The target is a bacterial helix-turn-helix transcriptional regulator.

Target sequence: MNFSYPVINLEKTGQKIKKLREAKNLSVRDLQEILGFESPQAIYKWQWGESLPTLDNLVILAKIFECKIEDILVISEL

Starting nanobody, numbered sequentially along the chain: EVQLVESGGGVVQPGGSLRLSCVASRITISDSFMAWYRQTPGNQRDWLATIHWFGATNYADSVKGRFTVSRDNAKNTVYLQMNSLRPEDTALYYCRDILKKYWGQGTLVTVSS

A model of the two together, with the target as the first chain:
């Protein structure tokens, strides 16, 4: 039984990133232009729950969303 | 009211250089994500470069190595240094505060013999 062990929930974190972006009226392209990505693929993978932003990207996202990094990450117990 | 005023556009020969300026009022560029874009007739605006609040920069592949974004926080001004200009760089150039969605009025750059 792993419910007492905290983990980052990739799917819900991705959903949170999408919600936070939409709340700021920012497109995926707006984030792409801030982060300097050649394509939007990394941002879509975050939103789909296939990957997490790097720590450096989380610092930038926290500034964009005007929140703390811990407000972006969704923690679940297994 | 927030204003972004671009200047420094003009006519230049291929291979030449220009420096564009964007003077901001009623926002502080050192707290912002400032960016440069350009637009050719009949097309959407293309992103060129971004400068972060902490001074880091990102560039579109089409201008990397030729264009440099910089700023002078004391003058509340963002610059775009454009080197090795080509006829394809002919466009109306805009600066923008990405998060606040403010645009300047644009400055025209023409690269022509």
């Amino acid at each position: 039984m792993n419910f007492s062990y905290p983990v980052i929930n990739l799917e819900k974190t991705g959903q949170k990133i999408k919600k936070l972006r939409e709340a700021k009226n920012l497109s995926v392209r707006d984030l792409q232009e801030i982060l300097g990505f050649e394509s939007p693929q990394a941002i879509y993978k975050w939103q789909w729950g296939e990957s997490l932003p790097t720590l450096d990207n989380l610092v930038i996202l926290a500034k964009i969303f005007e929140c703390k990094i811990e407000d972006i990450l969704v923690i679940s117990e297994l | 009211e927030v204003q972004l005023v671009e200047s420094g556009g003009g006519v230049v020969q291929p291979g030449g250089s220009l420096r564009l300026s964007c003077v901001a009022s009623r926002i502080t560029i050192s707290d912002s994500f400032m960016a440069w874009y350009r637009q050719t007739p009949g097309n959407q605006r293309d992103w060129l470069a971004t400068i972060h609040w902490f001074g880091a920069t990102n560039y579109a592949d089409s201008v990397k190595g030729r264009f440099t974004v910089s700023r002078d926080n004391a003058k509340n001004t963002v610059y775009l240094q454009m080197n090795s200009l080509r006829p394809e760089d002919t466009a109306l150039y805009y600066c923008r505060d990405i998060l606040k969605k403010y645009w300047g009025q644009g400055t025209l750059v023409t690269v022509s013999s």

Every structure and binding outcome described here is a computational prediction, not a measurement.

## Mutant 1: Asp31Gln

The binder's Asp31, in CDR1, only grazes target Lys63. With glutamine there, the mutant is a poorer predicted binder than the starting design, which remains the running best. Gln31 finds no lasting partner, and binder His52 loses contact with target Ile60. A negative charge near Lys63 may help even without close contact.

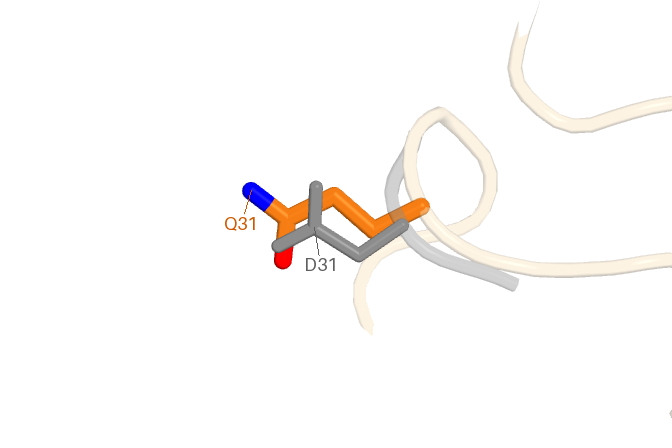
Asp31Gln, with the old side chain gray and the new one orange; target residues, blue in these close-ups, are too distant to appear here. Throughout, dashed lines are the polar contacts of just the one model drawn; the text goes by what most predictions agree on, which may be fewer bonds.

## Mutant 2: Trp53Glu

Trp53, in the binder's CDR2, rests against target Lys63. Swapping it for glutamate leaves predicted binding about the same, so the running best stands. Glu53 only brushes the lysine, forming no salt bridge. Binder Phe33 loses target Ile60 and Lys63, while binder His52 gains target Ile34, perhaps in partial compensation.

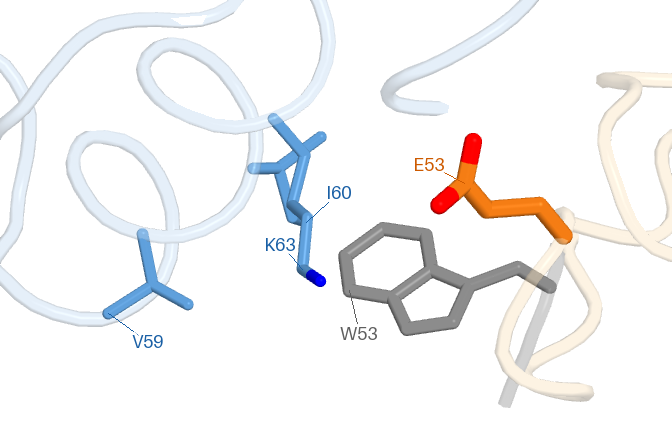
Trp53Glu with target Val59, Ile60 and Lys63.

## Mutant 3: Ala56Gly

Binder Ala56, also in CDR2, has no consistent contact with the target. The glycine mutant outperforms the starting design in silico and becomes the running best. Gly56 has no steady partner either, but binder Trp53 now reaches target Ile60. Glycine's backbone freedom may let the loop settle against this hydrophobic surface.

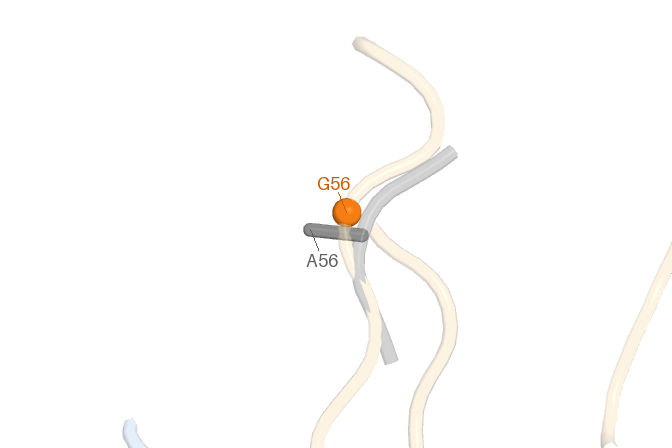
Ala56Gly, with no target residue near enough to draw.

## Mutant 4: Thr28Asp

Thr28, in the binder's CDR1, makes no lasting target contact. Aspartate performs about equally in silico and is not kept. Asp28 also stays unengaged. Binder Asp31 gains a salt bridge to target Lys63 while binder Trp53 loses target Ile60, and these changes may cancel.

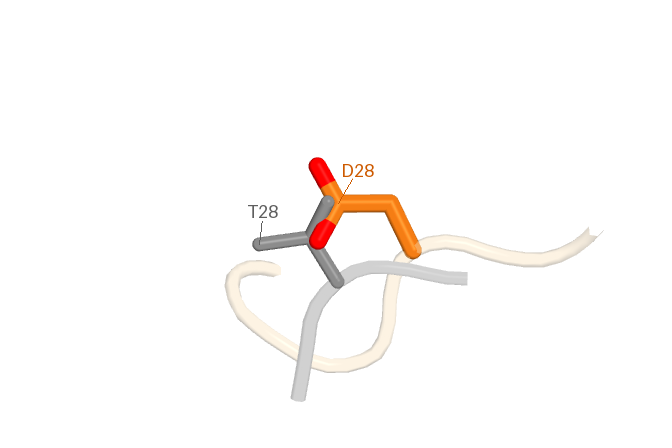
Thr28Asp, with no target residue in drawing range.

## Mutant 5: Phe33Gln

Binder Phe33, in CDR1, lies against target Ile34, Ile60, Lys63 and Ile64, a largely hydrophobic patch of helical residues. The glutamine mutant is a far poorer predicted binder than the running best and is dropped. Gln33 holds only Ile34, and binder Asn58 loses its hydrogen bond to that residue's backbone. Gains elsewhere, including a salt bridge from binder Arg96 to target Glu33, do not compensate. A polar amide probably cannot cover this patch as the aromatic ring does.

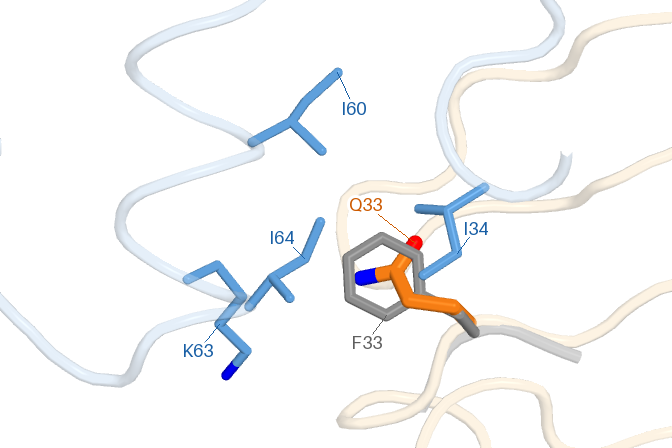
Phe33Gln with target Ile34, Ile60, Lys63 and Ile64.

## Mutant 6: Thr50Ser

In CDR2, binder Thr50 hydrogen-bonds to the backbone of target Glu33. Serine underperforms by a wide margin in silico, so threonine stays. Ser50 keeps the hydrogen bond, while binder Ile98 loses target Asp30 and binder Gln44 gains a hydrogen bond to target Arg29. These contacts hardly explain so large a drop. Threonine's methyl group may steady the hydroxyl or neighboring side chains.

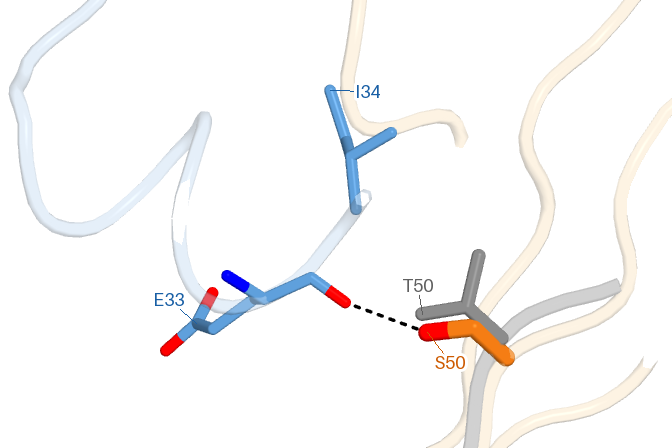
Thr50Ser with target Glu33 and Ile34.

## Mutant 7: Asp31Arg

This swap reverses the charge of binder Asp31, which lightly touches target Lys63. The result is a poorer predicted binder, and the running best is unchanged. Arg31 has no stable contact, binder Phe33 loses target Ile60 and Lys63, and binder Trp53 also loses Ile60. As with glutamine, removing the acid near Lys63 is a plausible cause, and arginine may add repulsion.

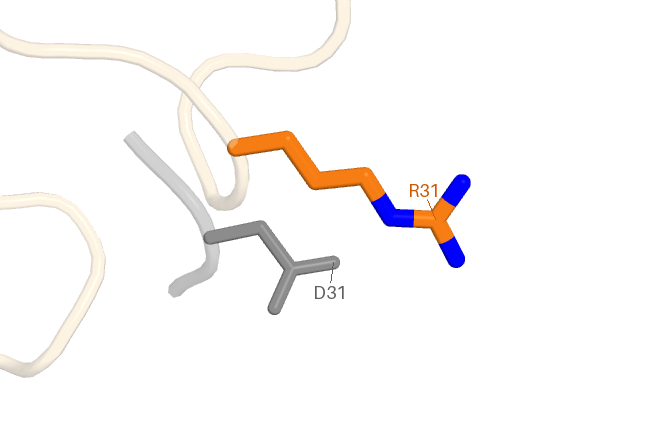
Asp31Arg, with no target residue close enough to show.

## Mutant 8: Asp31Thr/Trp53Tyr/Lys100Ser

In the running best, Asp31 grazes target Lys63, Trp53 covers target Val59, Ile60 and Lys63, and CDR3's Lys100 has no steady target partner. The combination underperforms in silico and is set aside. Tyr53 retains only Lys63, Thr31 and Ser100 stay unengaged, and binder Leu99 loses target Ile64, although new polar contacts reach target Arg29 and Glu33. The smaller ring or the missing acid could be responsible, but the swaps cannot be separated.

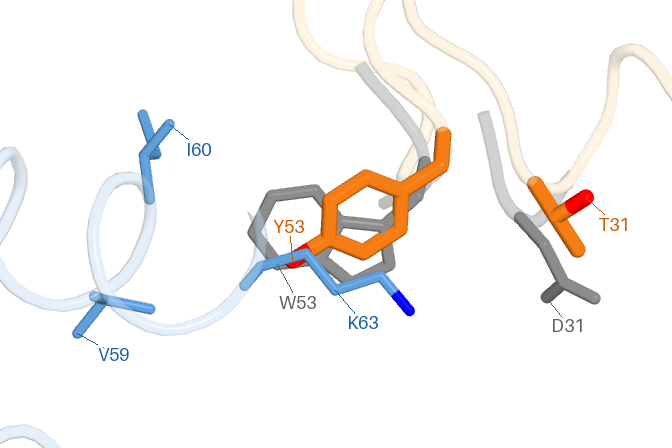
Trp53Tyr and Asp31Thr with target Val59, Ile60 and Lys63.

## Mutant 9: His52Asn

Binder His52, in CDR2, hydrogen-bonds to the backbone of target Ile34 and leans on target Ile60. Asparagine makes a much poorer predicted binder, and histidine is retained. Asn52 keeps neither contact. Binder Asn58 also loses its bond to Ile34, and binder Phe33 slips off target Lys63. The shorter side chain probably cannot reach the backbone, loosening its neighbors too.

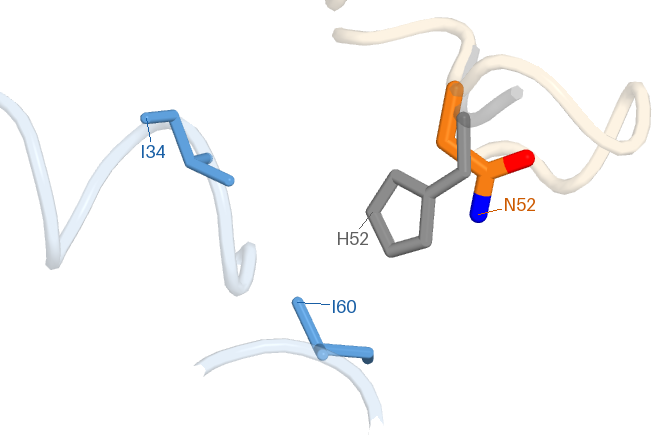
His52Asn with target Ile34 and Ile60.

## Mutant 10: His52Tyr/Trp53Phe/Asn58Phe

These swaps all fall in CDR2. Binder His52 and Asn58 hydrogen-bond to the backbone of target Ile34 and touch target Ile60 and Gly36, respectively, while Trp53 spans target Val59, Ile60 and Lys63. In silico, the mutant greatly underperforms the running best and is discarded. It cannot be placed reliably on the target, so its contacts are unknown. Replacing backbone-bonding side chains with bulkier rings may spoil the fit, though no single swap can be blamed.

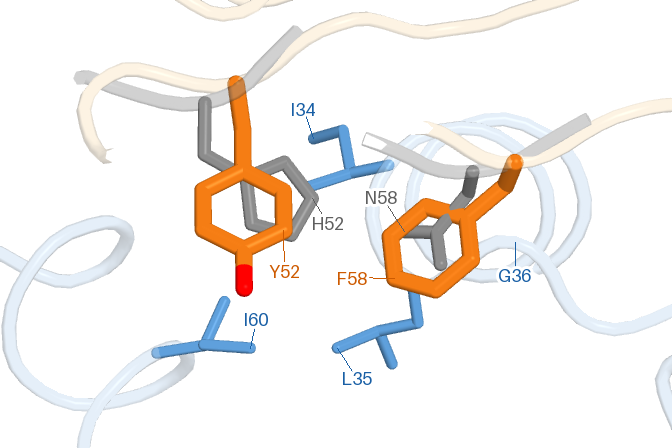
Asn58Phe and His52Tyr with target Ile34, Leu35, Gly36 and Ile60.

## Mutant 11: Ser32Gly/Ile98Gln/Leu99Val

Binder Ser32, in CDR1, has no regular target contact. In CDR3, Ile98 touches target Asp30 and Ile34, and Leu99 touches target Leu26 and Ile64. Together the swaps give a better predicted binder, which becomes the running best.

Gly32 stays unengaged, Gln98 keeps Ile34, and Val99 keeps Ile64. Binder Asp31 gains a backbone hydrogen bond to target Lys63 and binder Gln44 bonds to target Arg29, while binder Thr50 loses its bond to target Glu33. Glycine may let CDR1 adjust toward Lys63, but the gain belongs to the set as a whole.

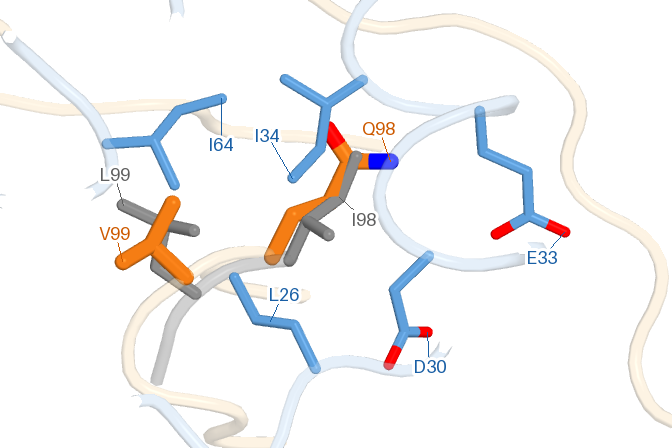
Ile98Gln and Leu99Val with target Leu26, Asp30, Glu33, Ile34 and Ile64.

## Mutant 12: Thr50Glu/Asn58Arg/Val99Arg

Binder Thr50 now just skims target Glu33, Asn58 bonds to the backbone of target Ile34 and touches Gly36, and Val99 meets target Ile64. With charged residues at these positions, the mutant is a far poorer predicted binder and is not kept. No dependable bound arrangement emerges. Possible causes include an acid beside target Glu33, a lost backbone bond and a charge against hydrophobic Ile64.

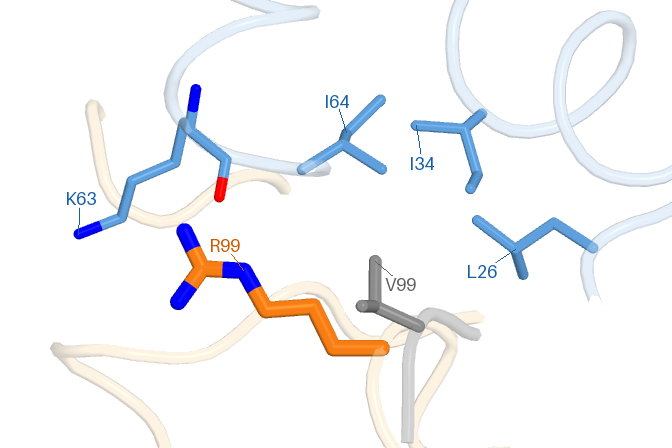
Val99Arg, overlaid on the earlier design's pose, with target Leu26, Ile34, Lys63 and Ile64.

## Mutant 13: Ser30Gly

Ser30, in the binder's CDR1, has no persistent target contact. The glycine mutant is roughly level with the running best in silico and is not adopted. Contacts are unchanged, suggesting that this side chain contributes little.

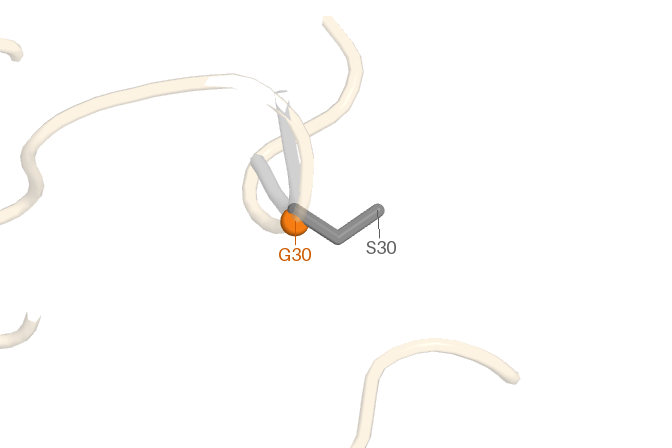
Ser30Gly, with no target residue near enough to draw.

## Mutant 14: Gln98Ile

Binder Gln98 rests on target Ile34, and this swap restores the original CDR3 residue. The mutant outperforms the running best in silico and replaces it. Ile98 contacts target Asp30, Glu33 and Ile34, and binder Thr50 regains its bond to the Glu33 backbone. Binder Gln44 and Lys101 lose target Arg29 and Leu26, respectively.

The branched hydrocarbon probably fits this helix better than an amide. Mutant 11 therefore seems to owe its gain to Ser32Gly, Leu99Val or both.

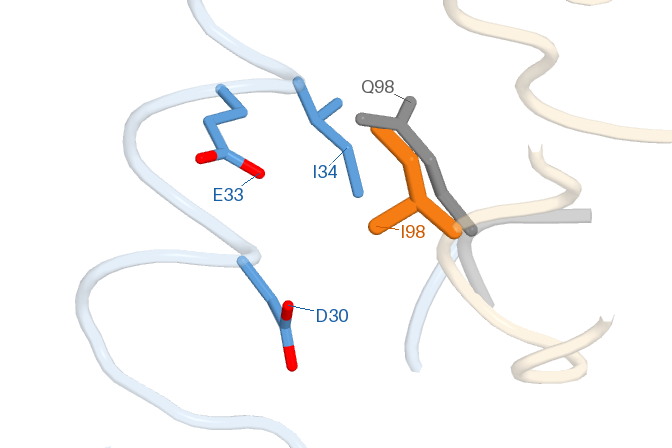
Gln98Ile with target Asp30, Glu33 and Ile34.

## Mutant 15: Thr28Asp/Ile29Val/Ser30Gly

None of these binder CDR1 residues steadily touches the target. Predicted binding hardly changes with the swaps, and the running best stands. The new residues remain unengaged. Binder Asp31 trades its backbone hydrogen bond to target Lys63 for a salt bridge, and framework Trp47 bonds to the backbone of target Glu33. The old and new arrangements appear to be of similar value.

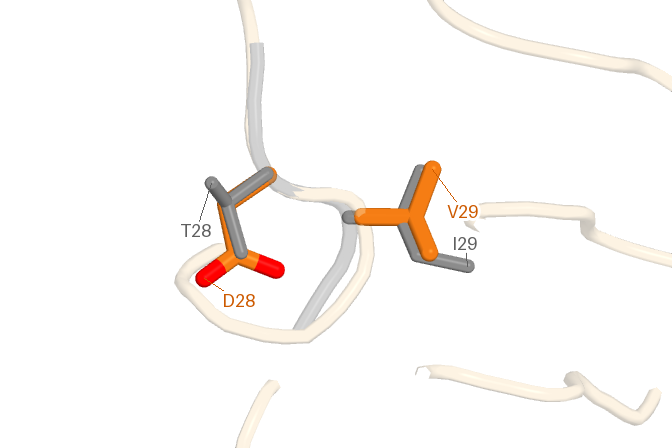
Thr28Asp and Ile29Val, with no target residue in drawing range.

## Mutant 16: Ser30Gly

Binder Ser30, still without a steady target partner, becomes glycine again, now alongside Ile98. The mutant is about as good a predicted binder as the running best and is not carried forward. Gly30 adds no contact, again suggesting a tolerant position.

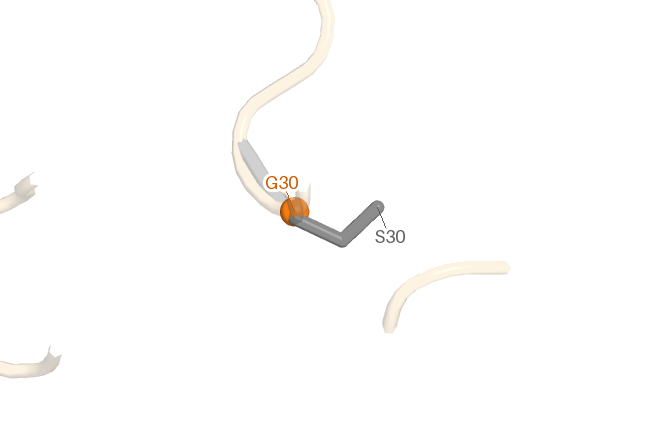
Ser30Gly, with no target residue close enough to show.

## The resulting design

The overall best is mutant 14, which carries Ser32Gly/Ala56Gly/Leu99Val. It is a far better predicted binder than the starting design, and its interface is modelled with confidence.

Final sequence: EVQLVESGGGVVQPGGSLRLSCVASRITISDGFMAWYRQTPGNQRDWLATIHWFGGTNYADSVKGRFTVSRDNAKNTVYLQMNSLRPEDTALYYCRDIVKKYWGQGTLVTVSS

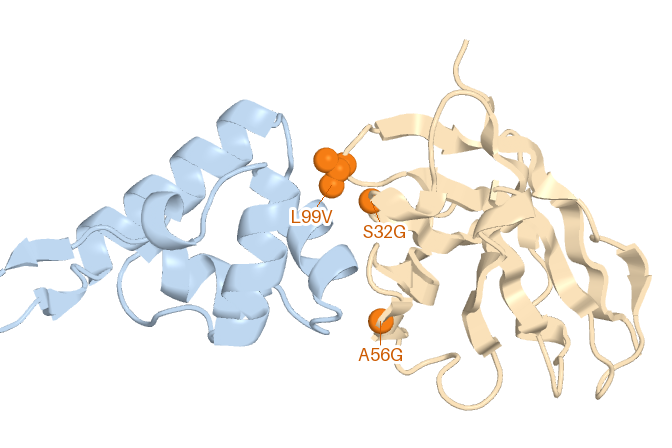
The final complex, with the target pale blue, the binder pale orange and side chains that differ from the start as orange spheres.

## What this target wants

The predictions favor hydrophobic cover for target Ile34, Val59, Ile60 and Ile64. On the binder, that means aromatic Phe33 and branched, nonpolar Ile98. Trp53 extends the cover, although glutamate there does about as well in the starting design.

They also favor hydrogen bonds from binder Thr50, His52 and Asn58 to the target backbone at Glu33 and Ile34. Even Thr50Ser and His52Asn carry large predicted costs. Around this core, binder Arg96 and Lys101 form salt bridges with target Asp30, and framework Tyr37 and Trp47 meet target Glu33, though no swap tests these residues. Near target Lys63, binder position 31 does better with aspartate than with glutamine or arginine.

The retained swaps all shrink side chains beside the core: glycine at binder position 56, and glycine at 32 together with valine at 99. The predictions argue against glutamine at binder positions 33 and 98, against trimming 50 or 52, and against combinations that put bulk or charge at the backbone-bonding positions. The swaps tried at binder positions 28 to 30 make little difference.